The target is a THAP4-like heme-binding beta-barrel domain-containing protein from Acidithrix, modelled with this sequence: MENGAVIEAVCGRFVGRGSGTYPTIADFEYNEITIFSLSKKGFIKYSQGTTSIGDDTPMHQEMGYLRLGADQSVEFLVVQPTGLTEVSVGSVAILGDGSVEISSGCVPMSSPSAKAVRRIERKFTFDSLGLAYWISMATNDVFLSHHLSGVLTRKVSVN

The starting design is a 68-residue minibinder: QETLFRRLARAFVRDVRATGGDEPPFEEFLRRNGVEVSPEEAELANVAFEVLQEFRDDPDELERRLNQ

Structure prediction before any mutation:
């Protein structure tokens, strides 16, 4: 797979803000750090953490792997502390302005104690400026609807 | 063809250079720079504006990133 430009765009440390909405909850905002890092073996590790705006109290974390396949295919594997495991499939595209867009989705698996989630879809857009994302979710009571969005700037090794 | 984040970033560079860096309200930023944002994009655009503030003292750096 010809992945050099994709890896360059995706891998990095991104810091910014996100917001959440859903028909059943109040809107909220958060700070975010997201890291995609390339291992020596060529795996792309994903980690994400969020904190509250006011006092920087931890809110959400998740981790996983992004897998780049043949024919612009991707797999995005994510484990959430809420008890959800995602094995998402999708694709990567290089857009006209040179940005890299990764879209993926799945029906996540829930641990026995987790709230059921019927579907998660993720769209990530990377470039030299940073990362923007748009995440949609479906539950038993809500058809697939927008849930989370974020905008993060790419950081060069920051202390 | 450009993403929303990049369109807003370019508008941000122009706005900071034109106004000397004073932070406007988000709605005024959109209006005076002629940026159209659909209702579906409004939340992401607002978040982008908040994040772009880190470049208010260095619009040249933001432009450099936009141009690679």
């Amino acid at each position: 797979m010809e992945n050099g430009a994709v890896i360059e765009a995706v891998c990095g440390r991104f810091v910014g803000r996100g917001s959440g909405t859903y028909p059943t909850i109040a809107d909220f905002e958060y700070n975010e750090i997201t890291i995609f890092s390339l291992s020596k073996k060529g795996f792309i590790k994903y980690s994400q953490g969020t904190t509250s705006i006011g006092d920087d109290t931890p809110m959400h974390q998740e981790m996983g792997y992004l897998r780049l396949g043949a024919d612009q295919s991707v797999e995005f594997l994510v484990v959430q502390p809420t008890g959800l495991t995602e094995v998402s499939v999708g694709s990567v595209a290089i857009l006209g302005d040179g940005s890299v867009e990764i879209s993926s989705g799945c029906v996540p698996m829930s641990s026995p104690s987790a709230k059921a989630v019927r579907r998660i879809e993720r769209k990530f857009t990377f470039d030299s400026l940073g990362l923007a994302y748009w995440i949609s979710m479906a539950t038993n009571d809500v058809f697939l609807s927008h849930h989370l969005s974020g905008v993060l700037t790419r950081k060069v090794s920051v202390n | 063809q450009e993403t929303l984040f990049r369109r807003l970033a370019r508008a941000f560079v122009r706005d900071v250079r034109a106004t000397g860096g004073d932070e406007p309200p988000f709605e005024e930023f959109l209006r005076r720079n002629g940026v159209e944002v659909s209702p579906e994009e409004a939340e992401l655009a607002n978040v982008a504006f908040e994040v772009l503030q880190e470049f208010r003292d260095d619009p040249d750096e933001l432009e450099r990133r936009l141009n690679q």

The site spans several target strands and their neighbouring loops. The binder's third helix lies across target Arg17, Ser19, Val151 and Thr153, while its first and fourth helices meet the target stretch from Asp127 to Leu129. All structures and outcomes here are a model's predictions, plausible but untested by experiment.

What happens with Ala48Phe, where the binder's third helix rests on target Val151? The swap is predicted to be severely damaging. The model cannot place the mutant reliably, probably because a phenyl ring does not fit where a methyl group lets the helix sit close.

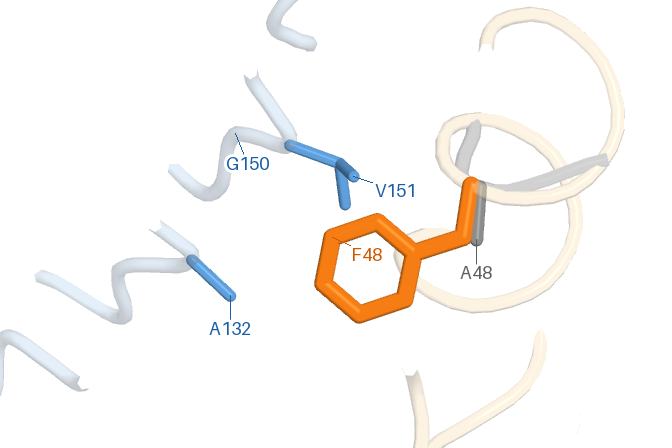
Ala48Phe is laid onto the earlier pose, with the old side chain gray, the new one orange, and target Ala132, Gly150 and Val151 blue. Here and below, any dashes link polar atoms that lie close in one sampled model; the text goes by what most predictions agree on, which may be fewer bonds.

Binder Phe55 lies against target Leu129 and Thr153, so what does Phe55Asp do? The modelled interaction gets much weaker, and no dependable arrangement emerges. A short, charged side chain is presumably a poor partner for the leucine that the ring covered.

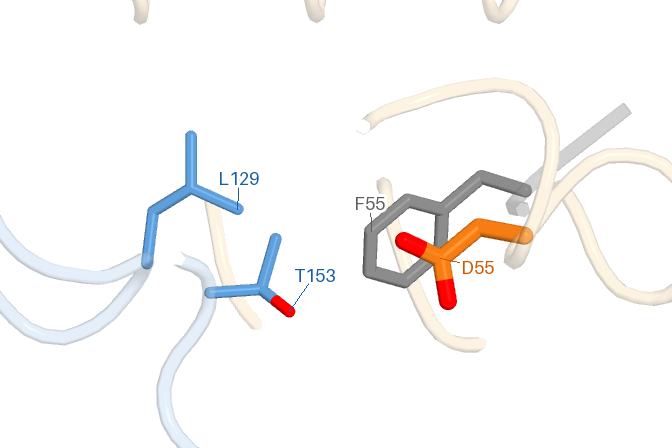
Phe55Asp is shown with target Leu129 and Thr153.

How does Arg6Glu fare, given that this first-helix arginine forms salt bridges with target Asp97 and Asp127? It is predicted to be very harmful. The mutant finds no convincing position, most likely because reversing the charge turns attraction to the aspartates into repulsion.

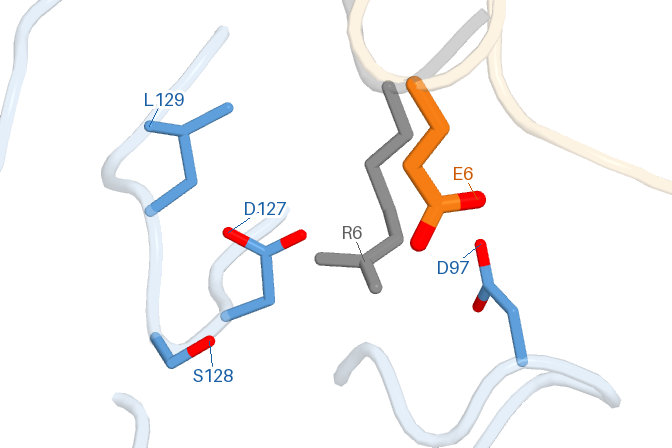
Arg6Glu is overlaid on the earlier pose beside target Asp97 and Asp127.

What if binder Phe55, on target Leu129 and Thr153, takes the swap Phe55Leu instead? This is predicted to weaken binding. Leucine loses Leu129 and only grazes Thr153, while binder Glu54 trades its salt bridge with target Lys155 for one with Arg17. Being nonpolar seems insufficient here without the ring's reach.

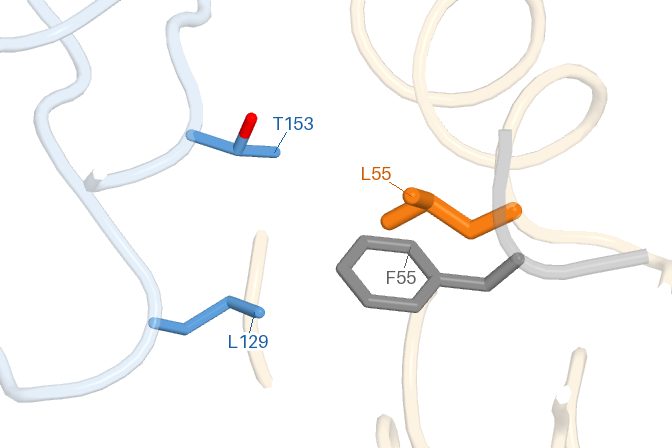
Phe55Leu appears beside target Leu129 and Thr153.

Binder Glu40, in the third helix, just brushes target Trp134. What follows from Glu40Asn? The swap is predicted to be tolerated, with no gain, and is not kept. Asparagine makes the same faint contact, suggesting that the charge matters little.

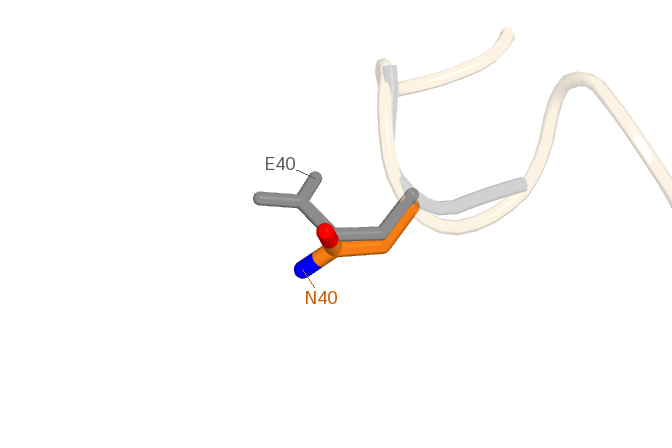
Glu40Asn is shown with no target residue near enough to draw.

In the fourth helix, binder Arg65 leans on target Leu129, makes a backbone hydrogen bond to Ser128 and hydrogen-bonds to the backbone of Arg154. What does Arg65Gln do? The modelled interaction gets weaker. Only the Ser128 bond survives, so glutamine is probably too short to reach the other partners.

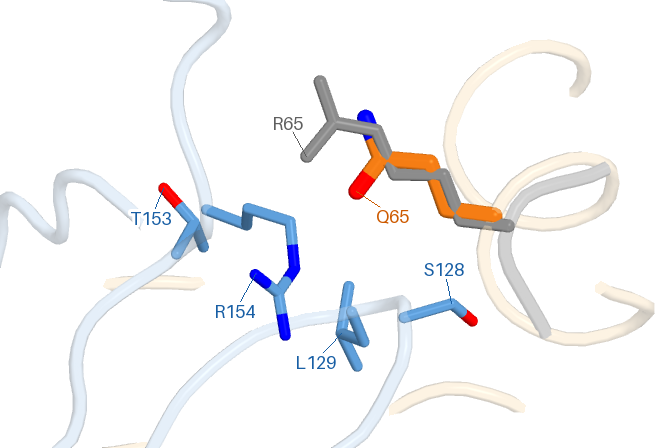
Arg65Gln is drawn with target Ser128, Leu129, Thr153 and Arg154.

What about Asn46Arg, at a third-helix position in marginal contact with target Glu29? It is predicted to be advantageous, and this mutant replaces the starting design as the best design so far. Arginine forms a salt bridge with Glu29, likely thanks to its length and positive charge.

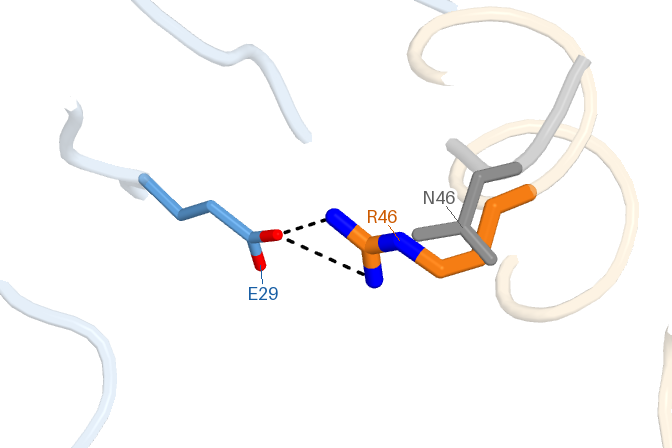
Asn46Arg is shown beside target Glu29.

With binder Arg46 now paired to target Glu29, how does Arg46Tyr compare? The swap is predicted to be harmful, so arginine stays. Tyrosine hardly meets Glu29, and in this design nothing appears to make up for the missing salt bridge.

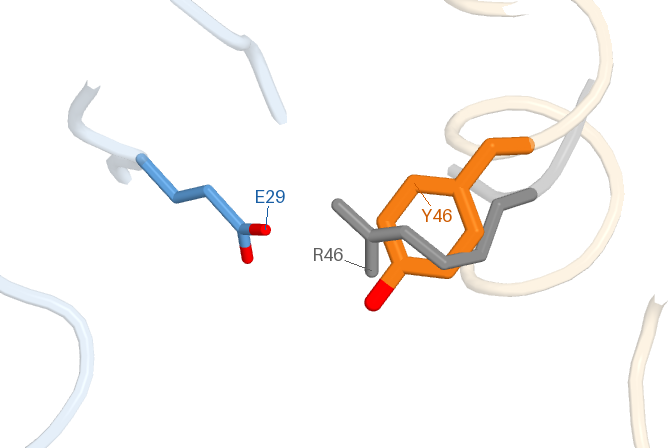
Arg46Tyr appears with target Glu29.

Binder Leu66, in the fourth helix, only skims target Ser128 and Leu129. What comes of Leu66Ala? Binding is predicted to weaken. Alanine has no lasting target contact, binder Leu62 leaves Leu129, and binder Glu54 leaves target Thr153. Although new contacts form elsewhere, these losses suggest that Leu66 helps hold its neighbours in place.

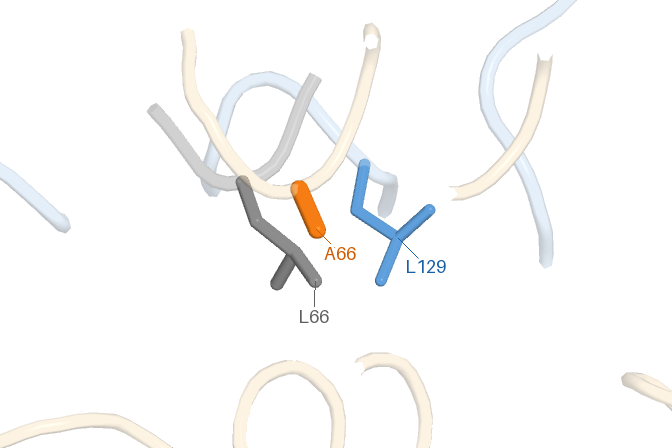
Leu66Ala is drawn near target Leu129.

In the best design so far, binder Leu44 sits against target Trp134, Ser149, Gly150 and Val151. How does Leu44Ile turn out? It is predicted to be helpful and is carried forward. Isoleucine keeps those partners except Trp134, and binder Val51 gains contact with target Gly16. Branching nearer the backbone may seat the helix better, though the contacts alone do not explain the gain.

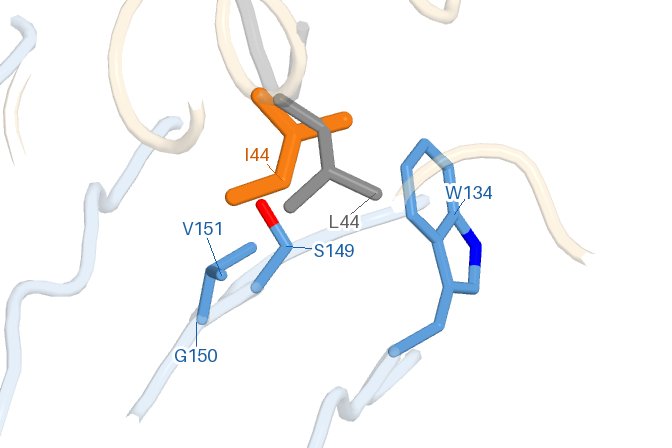
Leu44Ile is shown with target Trp134, Ser149, Gly150 and Val151.

One turn along, binder Val47 now rests on target Arg17. What does Val47Leu bring? The modelled interaction gets stronger, and the swap joins the best design so far. Leucine keeps Arg17 and adds target Gly18, Ser149, Gly150 and Val151. Glycines lack side chains, so they probably leave a hollow that the longer leucine fills.

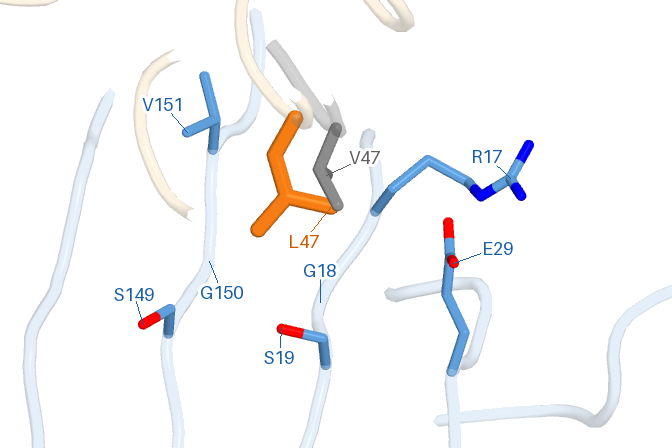
Val47Leu appears with target residues including Arg17, Gly18, Ser149, Gly150 and Val151.

What is the effect of Phe5Met, where a first-helix ring covers target Leu129, Gly130 and Val151? It is predicted to be damaging. Methionine keeps Leu129 and Val151, but binder Glu2 and Arg6 both lose target Asp97, including the arginine's salt bridge. The cost may lie more in these disturbed neighbours than in the missing ring.

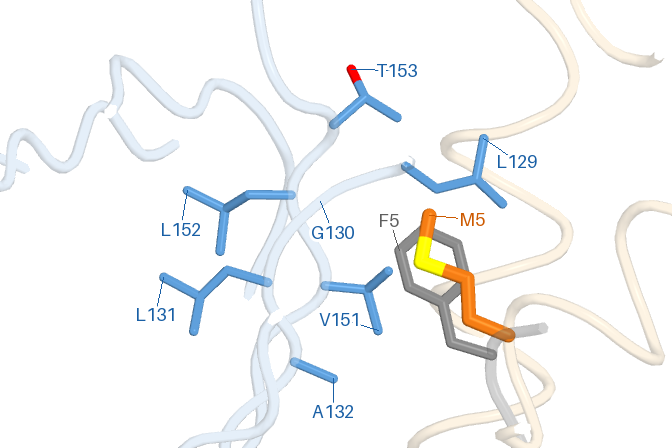
Phe5Met is drawn with target residues including Leu129, Gly130 and Val151.

And if that ring on target Leu129, Gly130 and Val151 undergoes Phe5Gln? The swap is predicted to be harmless, though it is not adopted. Glutamine touches target Ala132 instead, while binder Leu62, Arg65 and Leu66 close onto Leu129. That cover may compensate, and unlike methionine, glutamine leaves the Asp97 contacts intact.

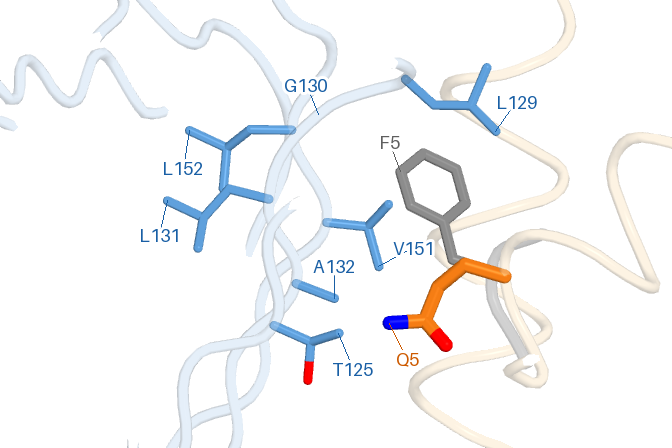
Phe5Gln is shown with target residues including Leu129, Ala132 and Val151.

Binder Glu50, in the third helix, lies along target Arg17 and forms a salt bridge with it. How does Glu50Gln fare? Predicted binding is about the same, and glutamate stays. Glutamine only brushes target Arg17 and Glu29, so this salt bridge seems to add little, perhaps because water competes for both charges.

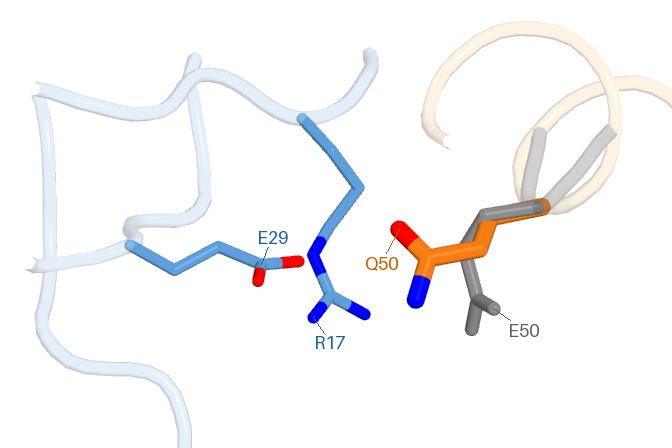
Glu50Gln appears with target Arg17 and Glu29.

Binder Arg46 still pairs with target Glu29, so what does Arg46Tyr do alongside Ile44 and Leu47? This time it is predicted to be tolerated, without displacing the best design so far. Tyrosine again scarcely reaches Glu29, but binder Glu43 gains hydrogen bonds to target His146 and Ser149. These may offset the lost bridge, a reminder that a swap's effect depends on its surroundings.

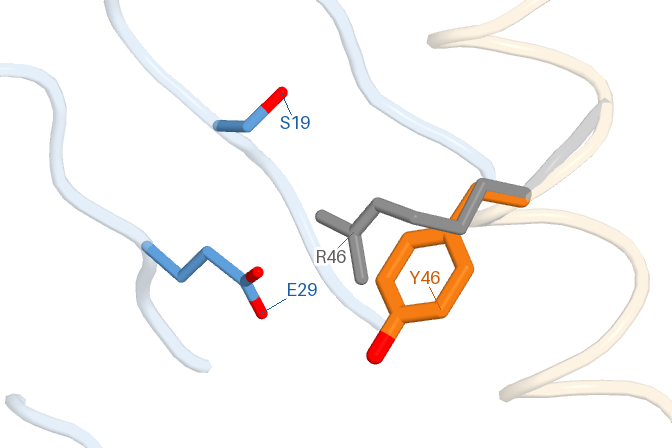
Arg46Tyr is drawn beside target Ser19 and Glu29.

What about Arg65Glu, where the binder's arginine hydrogen-bonds to target Ser128 and Arg154? It is predicted to weaken binding. The backbone bond to Ser128 remains, but the Arg154 bond goes, and binder Arg6 loses its salt bridge with target Asp127. As with glutamine, the likely problem is losing a long hydrogen-bond donor.

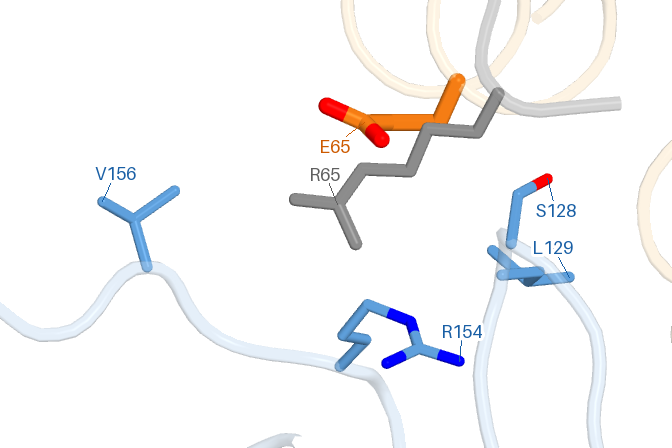
Arg65Glu is shown with target Ser128, Leu129, Arg154 and Val156.

What does Glu40Asp do, shortening a binder side chain that grazes target Trp134? The modelled interaction is essentially unchanged, and the swap is left out. Aspartate touches Trp134 just as lightly, which, like the asparagine result, suggests a peripheral position.

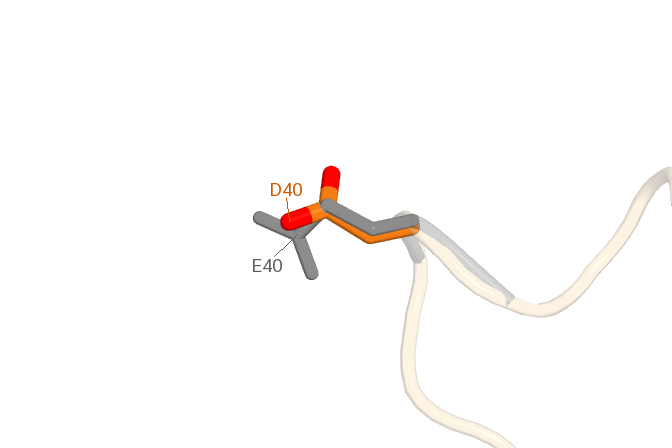
Glu40Asp appears with no target residue close enough to include.

The best design overall carries Leu44Ile, Asn46Arg and Val47Leu, and is predicted to bind far better than the start, with a confidently modelled interface: QETLFRRLARAFVRDVRATGGDEPPFEEFLRRNGVEVSPEEAEIARLAFEVLQEFRDDPDELERRLNQ

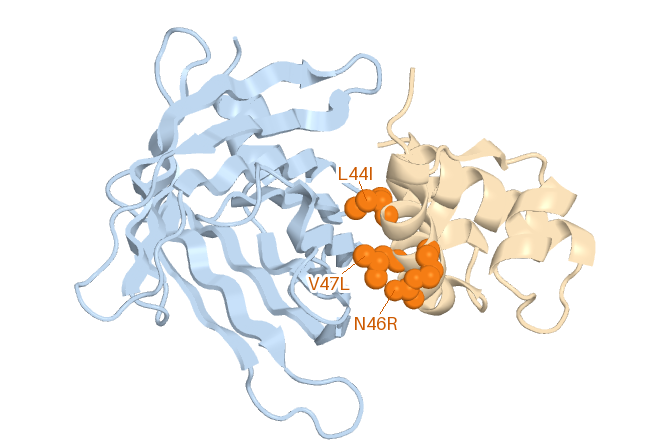
The whole final complex shows the target in pale blue and the binder in pale orange, with side chains that differ from the start as orange spheres.

Against this target, the predictions favor a helix fitted closely over the strands around target Gly18, Gly150 and Val151. On the binder, that means isoleucine at 44, leucine at 47 and a small residue at 48, with phenylalanine at 55 and a supporting leucine at 66. Around this core they favor long, positive side chains: Arg6 for target Asp97 and Asp127, Arg65 for the backbone of target Arg154, and Arg46 for target Glu29, though that pair seems to matter less once Ile44 and Leu47 are present.

Binder positions 40 and 50 accept the similar polar residues tried, and position 5 accepts glutamine but not methionine. The predictions argue most strongly against bulk at 48 and negative charge at 6 or 55, and also against shorter side chains at 55, 65 and 66.